The target is a phosphocarrier protein from Bacillales. The antibody Fv sits on a site assembled from two helical stretches, the neighbouring loops and a few strand residues. Every structure and every change in binding described here is a computed prediction, and none has been measured.

Target sequence: MMELTSPCKIPQKIDLTKVLRFVETADQFNSYIVIETNDTTINAKSVLGMCMLASGFINGPALLRTYGADADLALEQLKKLFAEGFGVDSEADQGH

Starting Fv: VH: QITLKESGPTLVKPTQTLTLTCTFSGFSFSDVFFRISWIRQPPGKALEWLASIIASDRKHYNPSLKSRLTVTKDTSKNQVVLTMTNMDPVDTATYYCARFFDQTISYWGQGTLVTVSS VL: DIQMTQSPSSLSTSVGDRVTITCRASQDVFGMLAWYQQKPGKAPKLLIYDATNLQSGVASRFSGSGSGTDFTFTISSLQPEDVATYFCQQSVIRPWTFGQGTKLEIK

Predicted structure:
Amino acid sequence: MMELTSPCKIPQKIDLTKVLRFVETADQFNSYIVIETNDTTINAKSVLGMCMLASGFINGPALLRTYGADADLALEQLKKLFAEGFGVDSEADQGH
Amino acid sequence: QITLKESGPTLVKPTQTLTLTCTFSGFSFSDVFFRISWIRQPPGKALEWLASIIASDRKHYNPSLKSRLTVTKDTSKNQVVLTMTNMDPVDTATYYCARFFDQTISYWGQGTLVTVSS
Amino acid sequence: DIQMTQSPSSLSTSVGDRVTITCRASQDVFGMLAWYQQKPGKAPKLLIYDATNLQSGVASRFSGSGSGTDFTFTISSLQPEDVATYFCQQSVIRPWTFGQGTKLEIK
């Protein structure tokens, strides 16, 4: 079993559609997947947990953790999703 | 009231294909929180997870049985169907359908005993 | 696959006794462990989720504890209606796996 971690930045604007996209991506993998903050651990496969993240109650540094046989693939895919703010439409609309 | 009920044959001959239907009520399968799973229990043995399906049609199968299993849904009929090919006497078990809420099984069907024998 | 080992396989005790059933996982399940009750001829019923959380509507004499790989299910004072088979299940890594179960009887 592999256990991997990566720092992550929680996107600022997460609607329900983005939550569902993230959870569905995480659910492709058999591994245990969590987002860890200072005092909260959120199961990336939990719609309820990810909705709490999207509500903005969680701030500060966050860590993406994967554990399982496909943990490396899971980390790679979810890091991409974090970098895209859980979807390109929100990043494209806001510009830089 | 939430219910799930398994239906299908109770006796199957070796090599035949088993088709079981889970009919449910009291919740909408379009809700993103739910998944329907098939679980079996051979006499005197542990429960074994077989397959799951969610509203978006994403499916997961126990790898030990994946080549023999197919799960499908008919949302208009509130049904989920399990097909298991090439049945063998060791597949004799009580077959359950169950509803997961998020990541935990919240409701089970009553189960149906399927006997595989000549 | 994560193997789940329950102990004991069966248990016979008296009304009012404290009952303890253990579940050991072959690897860390990160507290994602559930306990179920199955009465003879009935559907299984969820009692405990996430190792320690009592499901709504479940009597307070039932409890769960443990972490890592070692978990305990307790009935503080056995009642006649508690005759059933009890089993644990991990939901951390697919395929999800179950303990073989513990059959509980009254002397």
């Amino acid at each position: 079993m592999m256990e991997l971690t990566s720092p992550c930045k929680i996107p600022q604007k997460i609607d329900l559609t983005k939550v569902l996209r993230f959870v569905e991506t995480a659910d492709q993998f058999n591994s245990y997947i969590v987002i860890e903050t200072n005092d909260t651990t959120i199961n990336a496969k939990s719609v309820l947990g990810m909705c709490m993240l999207a509500s903005g109650f969680i701030n500060g540094p966050a860590l993406l953790r994967t554990y399982g046989a496909d943990a490396d693939l899971a980390l790679e895919q979810l890091k991409k999703l974090f970098a895209e703010g859980f979807g390109v439409d929100s990043e494209a609309d806001q510009g830089h | 009231q939430i219910t799930l009920k398994e239906s299908g044959p109770t006796l199957v001959k070796p090599t035949q294909t088993l088709t079981l239907t889970c009919t449910f009520s009291g919740f909408s399968f379009s809700d993103v929180f739910f998944r329907i799973s098939w679980i079996r229990q051979p006499p005197g043995k542990a429960l074994e997870w077989l397959a799951s399906i969610i509203a978006s049609d994403r499916k997961h199968y126990n790898p030990s049985l994946k080549s023999r299993l197919t799960v499908t849904k008919d949302t208009s009929k509130n049904q989920v169907v399990l097909t298991m090919t090439n049945m063998d006497p060791v597949d004799t078990a009580t077959y359950y359908c169950a509803r997961f809420f998020d990541q935990t099984i919240s409701y089970w069907g009553q189960g149906t005993l399927v006997t595989v024998s000549s | 696959d994560i193997q789940m080992t329950q102990s004991p396989s069966s248990l016979s005790t008296s009304v009012g006794d404290r009952v303890t059933i253990t579940c050991r996982a072959s690897q860390d399940v990160f507290g994602m462990l559930a306990w179920y009750q199955q009465k003879p001829g009935k559907a299984p019923k969820l009692l405990i989720y996430d190792a320690t959380n009592l499901q709504s509507g479940v009597a307070s004499r039932f409890s769960g504890s443990g972490s890592g790989t070692d978990f305990t299910f307790t009935i503080s004072s056995l009642q006649p209606e508690d005759v059933a088979t009890y089993f644990c299940q991990q939901s951390v890594i697919r395929p999800w796996t179950f303990g073989q179960g513990t059959k509980l009887e009254i002397k």

Numbering is sequential along each chain. At the start, the heavy chain covers target L20, E24, D27, Q28 and K45 to L48. The light chain meets target M1, D27 to N30 and the tyrosines Y32 and Y67. Each candidate is compared with the current lead, initially this Fv.

Heavy-chain H60→N / light-chain V92→F comes out behind in the prediction. The asparagine keeps histidine's hydrogen bond to the target D27 backbone, and the phenylalanine extends valine's packing from target Y32 to Y67. However, heavy-chain R58 loses its salt bridge to target E24, and light-chain F30 leaves target Y32. The new ring may crowd its neighbours, but neither edit can be blamed alone.

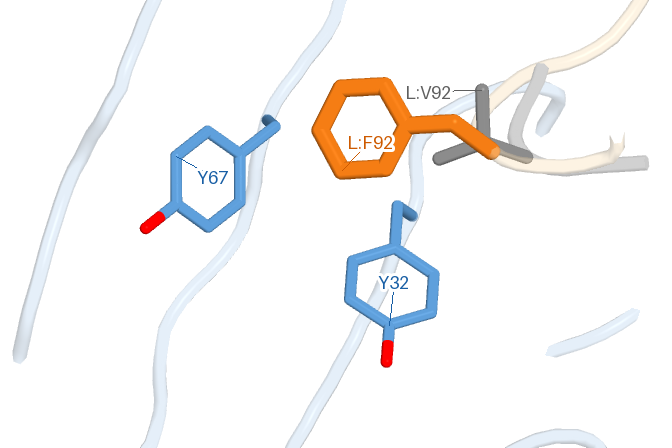
Light-chain V92→F beside target Y32 and Y67, with the old side chain gray, the new one orange and target residues blue. Each close-up shows one of several predicted models, with close polar atoms joined by dashes; the description keeps to bonds found in a majority of the models.

Light-chain R94→K scores below the current lead. Arginine forms a salt bridge with target D27, hydrogen-bonds to the D27 and F29 backbones, and both bonds to and rests against N30. Lysine retains the D27 interactions and N30 packing but drops the bonds to F29 and N30. It may thus bear the same repulsion from nearby target K45 with less to offset it.

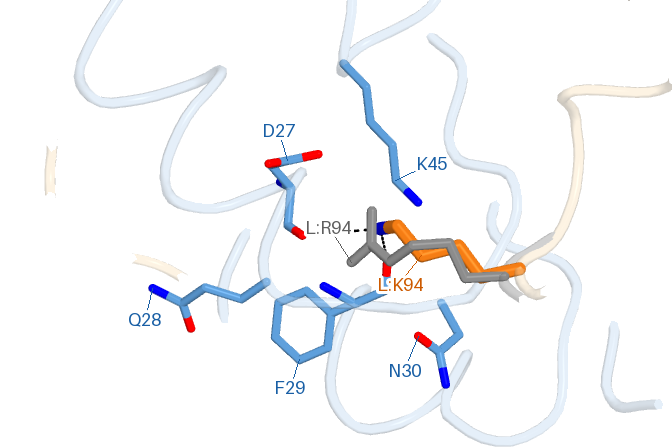
Light-chain R94→K with target D27, F29, N30 and K45.

Light-chain R94→T is predicted to be severely damaging. The model finds no reliable placement for this candidate, so no new contacts can be read. Possibly a short side chain that branches next to the backbone fits poorly where arginine lay along target N30.

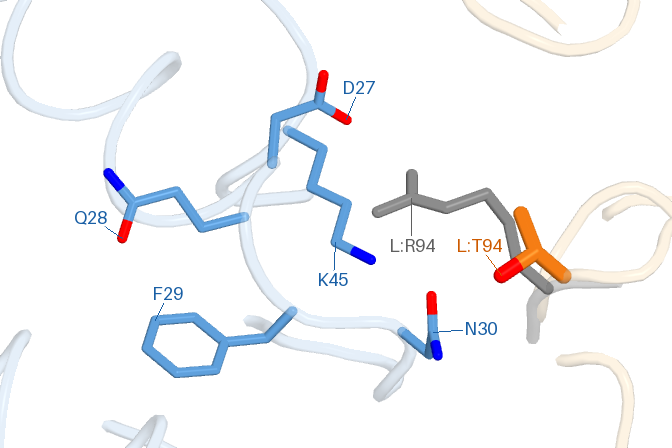
Light-chain R94→T laid onto the current lead's pose, near target D27 and N30.

With light-chain F30→I, the candidate comes out behind. Phenylalanine lies against both target Y32 and Y67, whereas isoleucine reaches only Y32. In this setting, a flat ring seems to suit the tyrosines better than a branched aliphatic group.

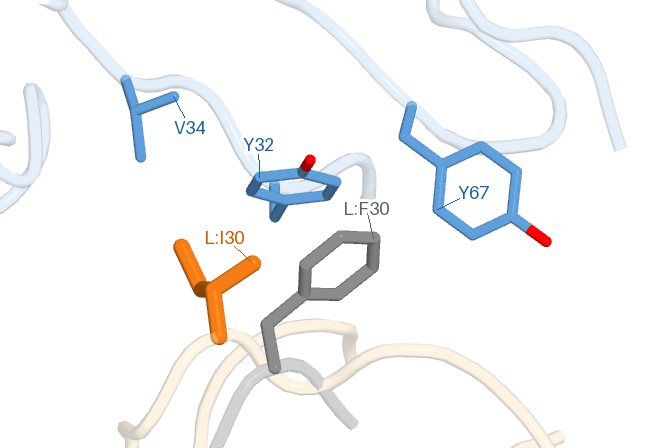
Light-chain F30→I with target Y32, V34 and Y67.

Heavy-chain D102→Y is predicted to be damaging. Aspartate nestles against target S46 and hydrogen-bonds to it and to the V47 backbone, while tyrosine only grazes S46. Farther off, light-chain R94 loses its bond to target F29 and alters its bonding to N30, and light-chain Q27 leaves target M1. A compact carboxylate probably matches these hydroxyl and backbone donors in a way a bulky ring cannot.

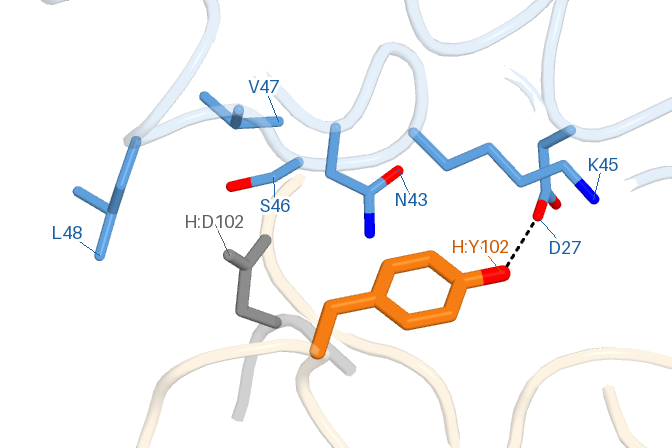
Heavy-chain D102→Y with target K45, S46, V47 and L48.

Light-chain R94→Q scores level with the current lead and is not adopted. Glutamine gives up the interactions with target D27 and F29, keeping packing and a backbone hydrogen bond at N30. Light-chain I93 shifts from target M1 and Y67 to N30, and light-chain Q27 also loses M1. The salt bridge therefore looks dispensable, perhaps because a neutral side chain also escapes repulsion from target K45.

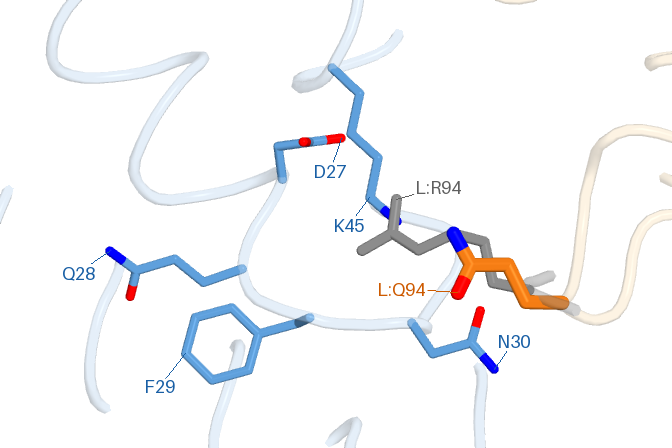
Light-chain R94→Q with target D27, N30 and K45.

Light-chain R94→I comes out far behind in the prediction. As with threonine, there is no dependable model of the complex to compare with arginine's network. Both replacements branch at the beta carbon, and unbranched lysine and glutamine fare better, which suggests that shape matters more than charge here.

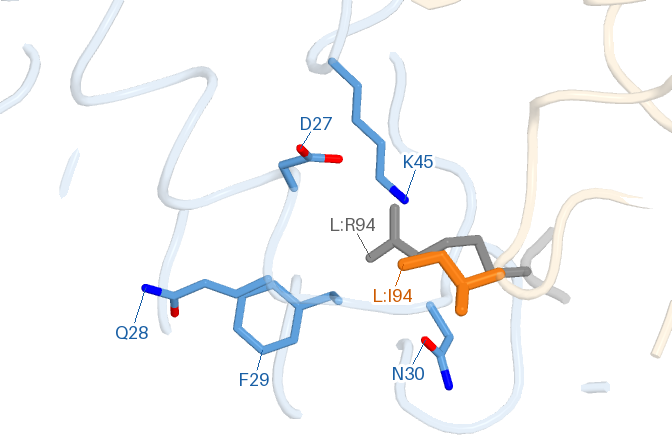
Light-chain R94→I with target D27, F29 and N30.

Light-chain F30→L scores below the current lead. Leucine touches target Y32 and Y67 just as phenylalanine does, so the contacts alone do not explain the drop.

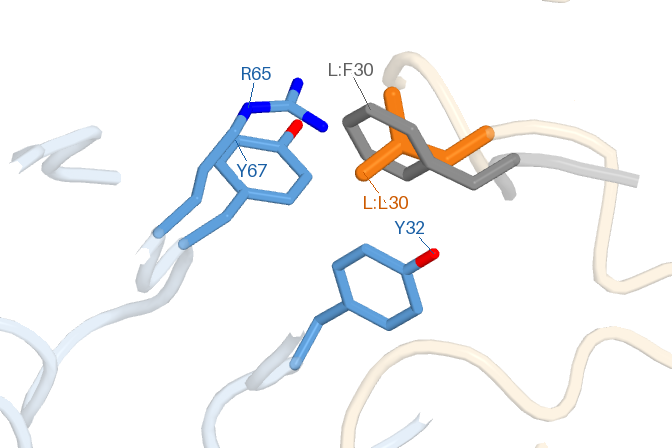
Light-chain F30→L with target Y32, R65 and Y67.

For heavy-chain D102→G, the prediction is strongly damaging. The candidate cannot be placed on the target with any certainty. Glycine has no side chain to accept hydrogen bonds from target S46 and the V47 backbone, and it may also loosen CDR-H3.

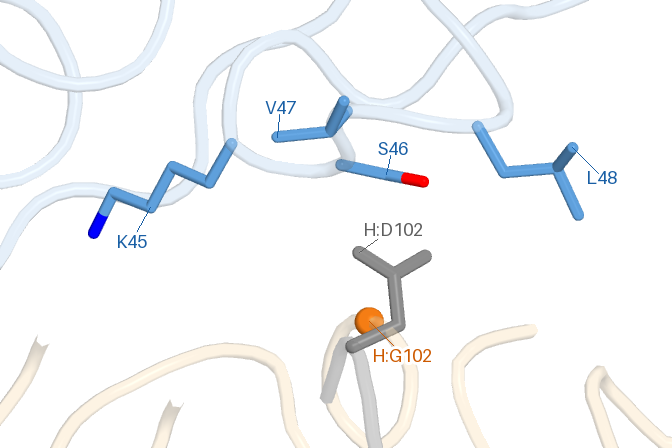
Heavy-chain D102→G with target S46, V47 and L48.

Light-chain V92→A comes out ahead and becomes the current lead. Valine presses against target Y32, while alanine only brushes N30, S31 and Y32, and light-chain I93 loses its contact with target M1. Thinner contacts do not obviously explain a gain. A smaller residue may let CDR-L3 settle more comfortably, which would also fit the earlier setback involving phenylalanine here.

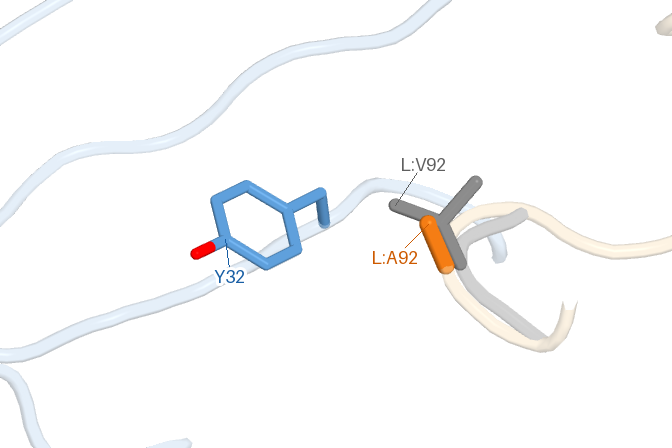
Light-chain V92→A beside target Y32.

On that background, light-chain M32→E is predicted to be advantageous and is carried forward. Glutamate preserves methionine's packing against target Y32 and adds a hydrogen bond to N43, while light-chain I93 regains target M1. The likely benefit is a side chain of similar reach whose polar tip can pair with the asparagine amide.

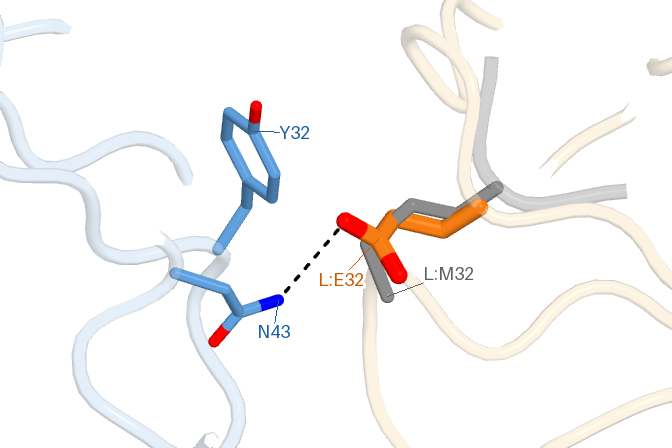
Light-chain M32→E with target Y32 and N43.

Heavy-chain D102→G, now made alongside light-chain A92 and E32, scores below the current lead. The hydrogen bonds to target S46 and V47 disappear, and glycine makes no lasting contact in their place. The penalty is smaller than before but points the same way.

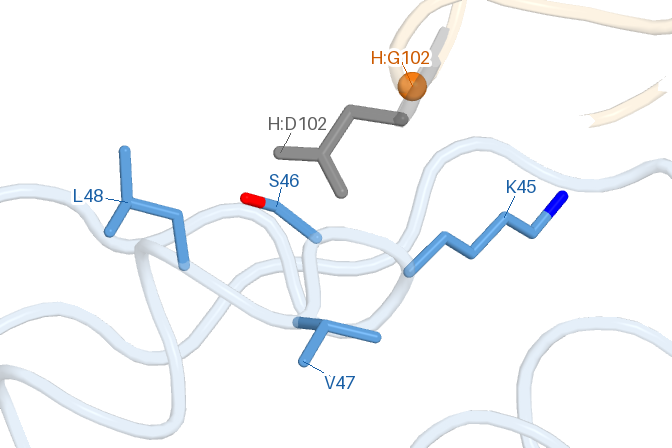
Heavy-chain D102→G beside target K45 to L48.

Heavy-chain R58→I is predicted to be tolerated, with no clear gain, so arginine stays. In the current lead, it lies against target E24 and Q28 and hydrogen-bonds to the E24 backbone. Isoleucine keeps only the E24 packing, suggesting that the other interactions add little on balance.

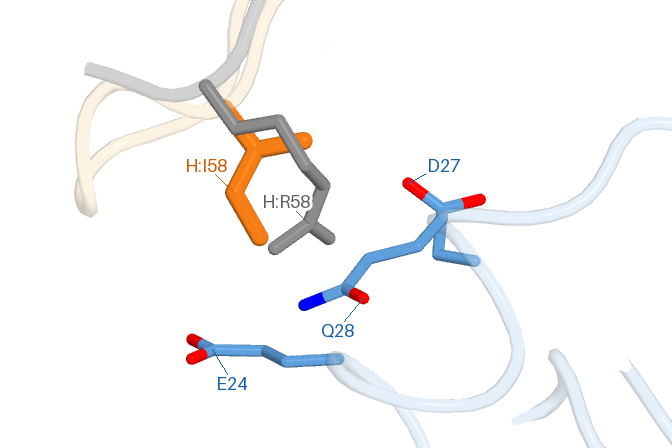
Heavy-chain R58→I with target E24, D27 and Q28.

Heavy-chain F100→V / light-chain F30→G scores above the current lead, and both edits are kept. Heavy-chain position 100 has no persistent target contact before or after. Glycine gives up the ring's packing against target Y32 and Y67 and merely skims Y32. Meanwhile, light-chain E32 adds a hydrogen bond to target Y32 and packing against N43, and heavy-chain F33 picks up contact with target L48. Removing the light-chain ring may free space that isoleucine and leucine would still fill, or the valine may reposition the heavy-chain loops. Neither edit was tried alone, so the credit cannot be divided.

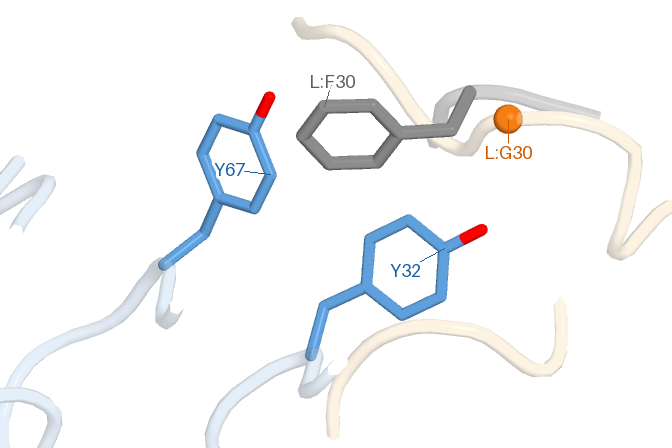
Light-chain F30→G with target Y32 and Y67.

Heavy-chain R35→H comes out about even, leaving the current lead unchanged. Arginine's salt bridge to target D27 is lost, and histidine makes no consistent contact. New packing by heavy-chain R58 against target D27, and by heavy-chain H60 against target Q28, may compensate.

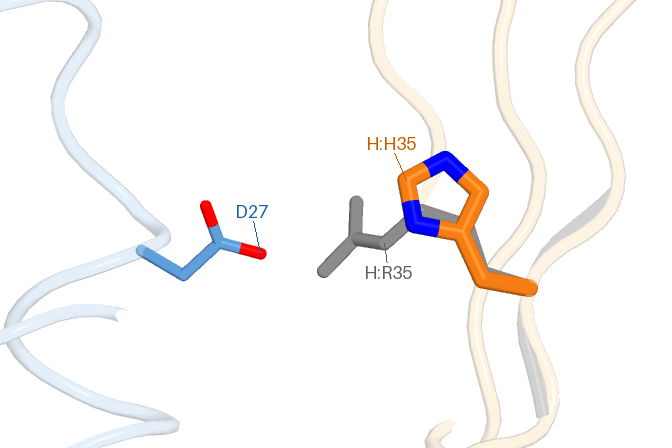
Heavy-chain R35→H beside target D27.

The best design overall carries light-chain F30→G / M32→E / V92→A and heavy-chain F100→V. It comes out far ahead of the start in predicted binding, and its interface is modelled with confidence.

Final Fv: VH: QITLKESGPTLVKPTQTLTLTCTFSGFSFSDVFFRISWIRQPPGKALEWLASIIASDRKHYNPSLKSRLTVTKDTSKNQVVLTMTNMDPVDTATYYCARVFDQTISYWGQGTLVTVSS VL: DIQMTQSPSSLSTSVGDRVTITCRASQDVGGELAWYQQKPGKAPKLLIYDATNLQSGVASRFSGSGSGTDFTFTISSLQPEDVATYFCQQSAIRPWTFGQGTKLEIK

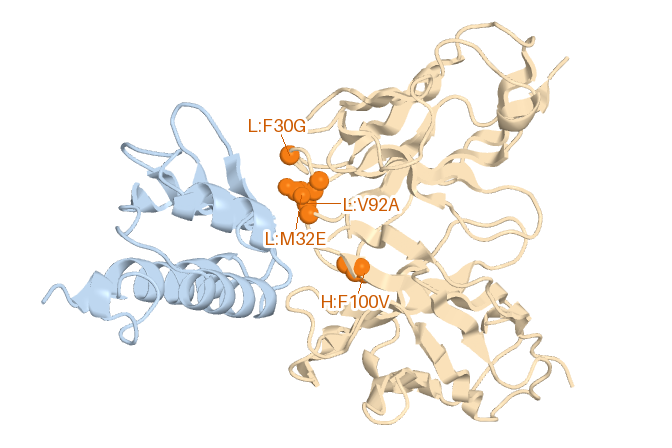
The final complex, with the target pale blue, the Fv pale orange and side chains that differ from the start as orange spheres.

Against this target, the predictions favor a compact hydrogen-bond acceptor, aspartate, at heavy-chain 102, facing target S46 and the V47 and L48 backbone. Around it, heavy-chain V32, F33 and F101 cover the hydrophobic target residues L20, V47 and L48, although these positions were not varied. On the light chain, they favor glutamate at 32 to engage target Y32 and N43, a small residue at 92, and arginine or glutamine at 94 along target N30. Glycine at light-chain 30 is supported only together with valine at heavy-chain 100. Heavy-chain R35 and R58 each appear replaceable, by histidine and isoleucine respectively.

The predictions argue most strongly against beta-branched residues at light-chain 94 and glycine at heavy-chain 102. They also disfavor tyrosine at heavy-chain 102, lysine at light-chain 94, and leucine or isoleucine at light-chain 30.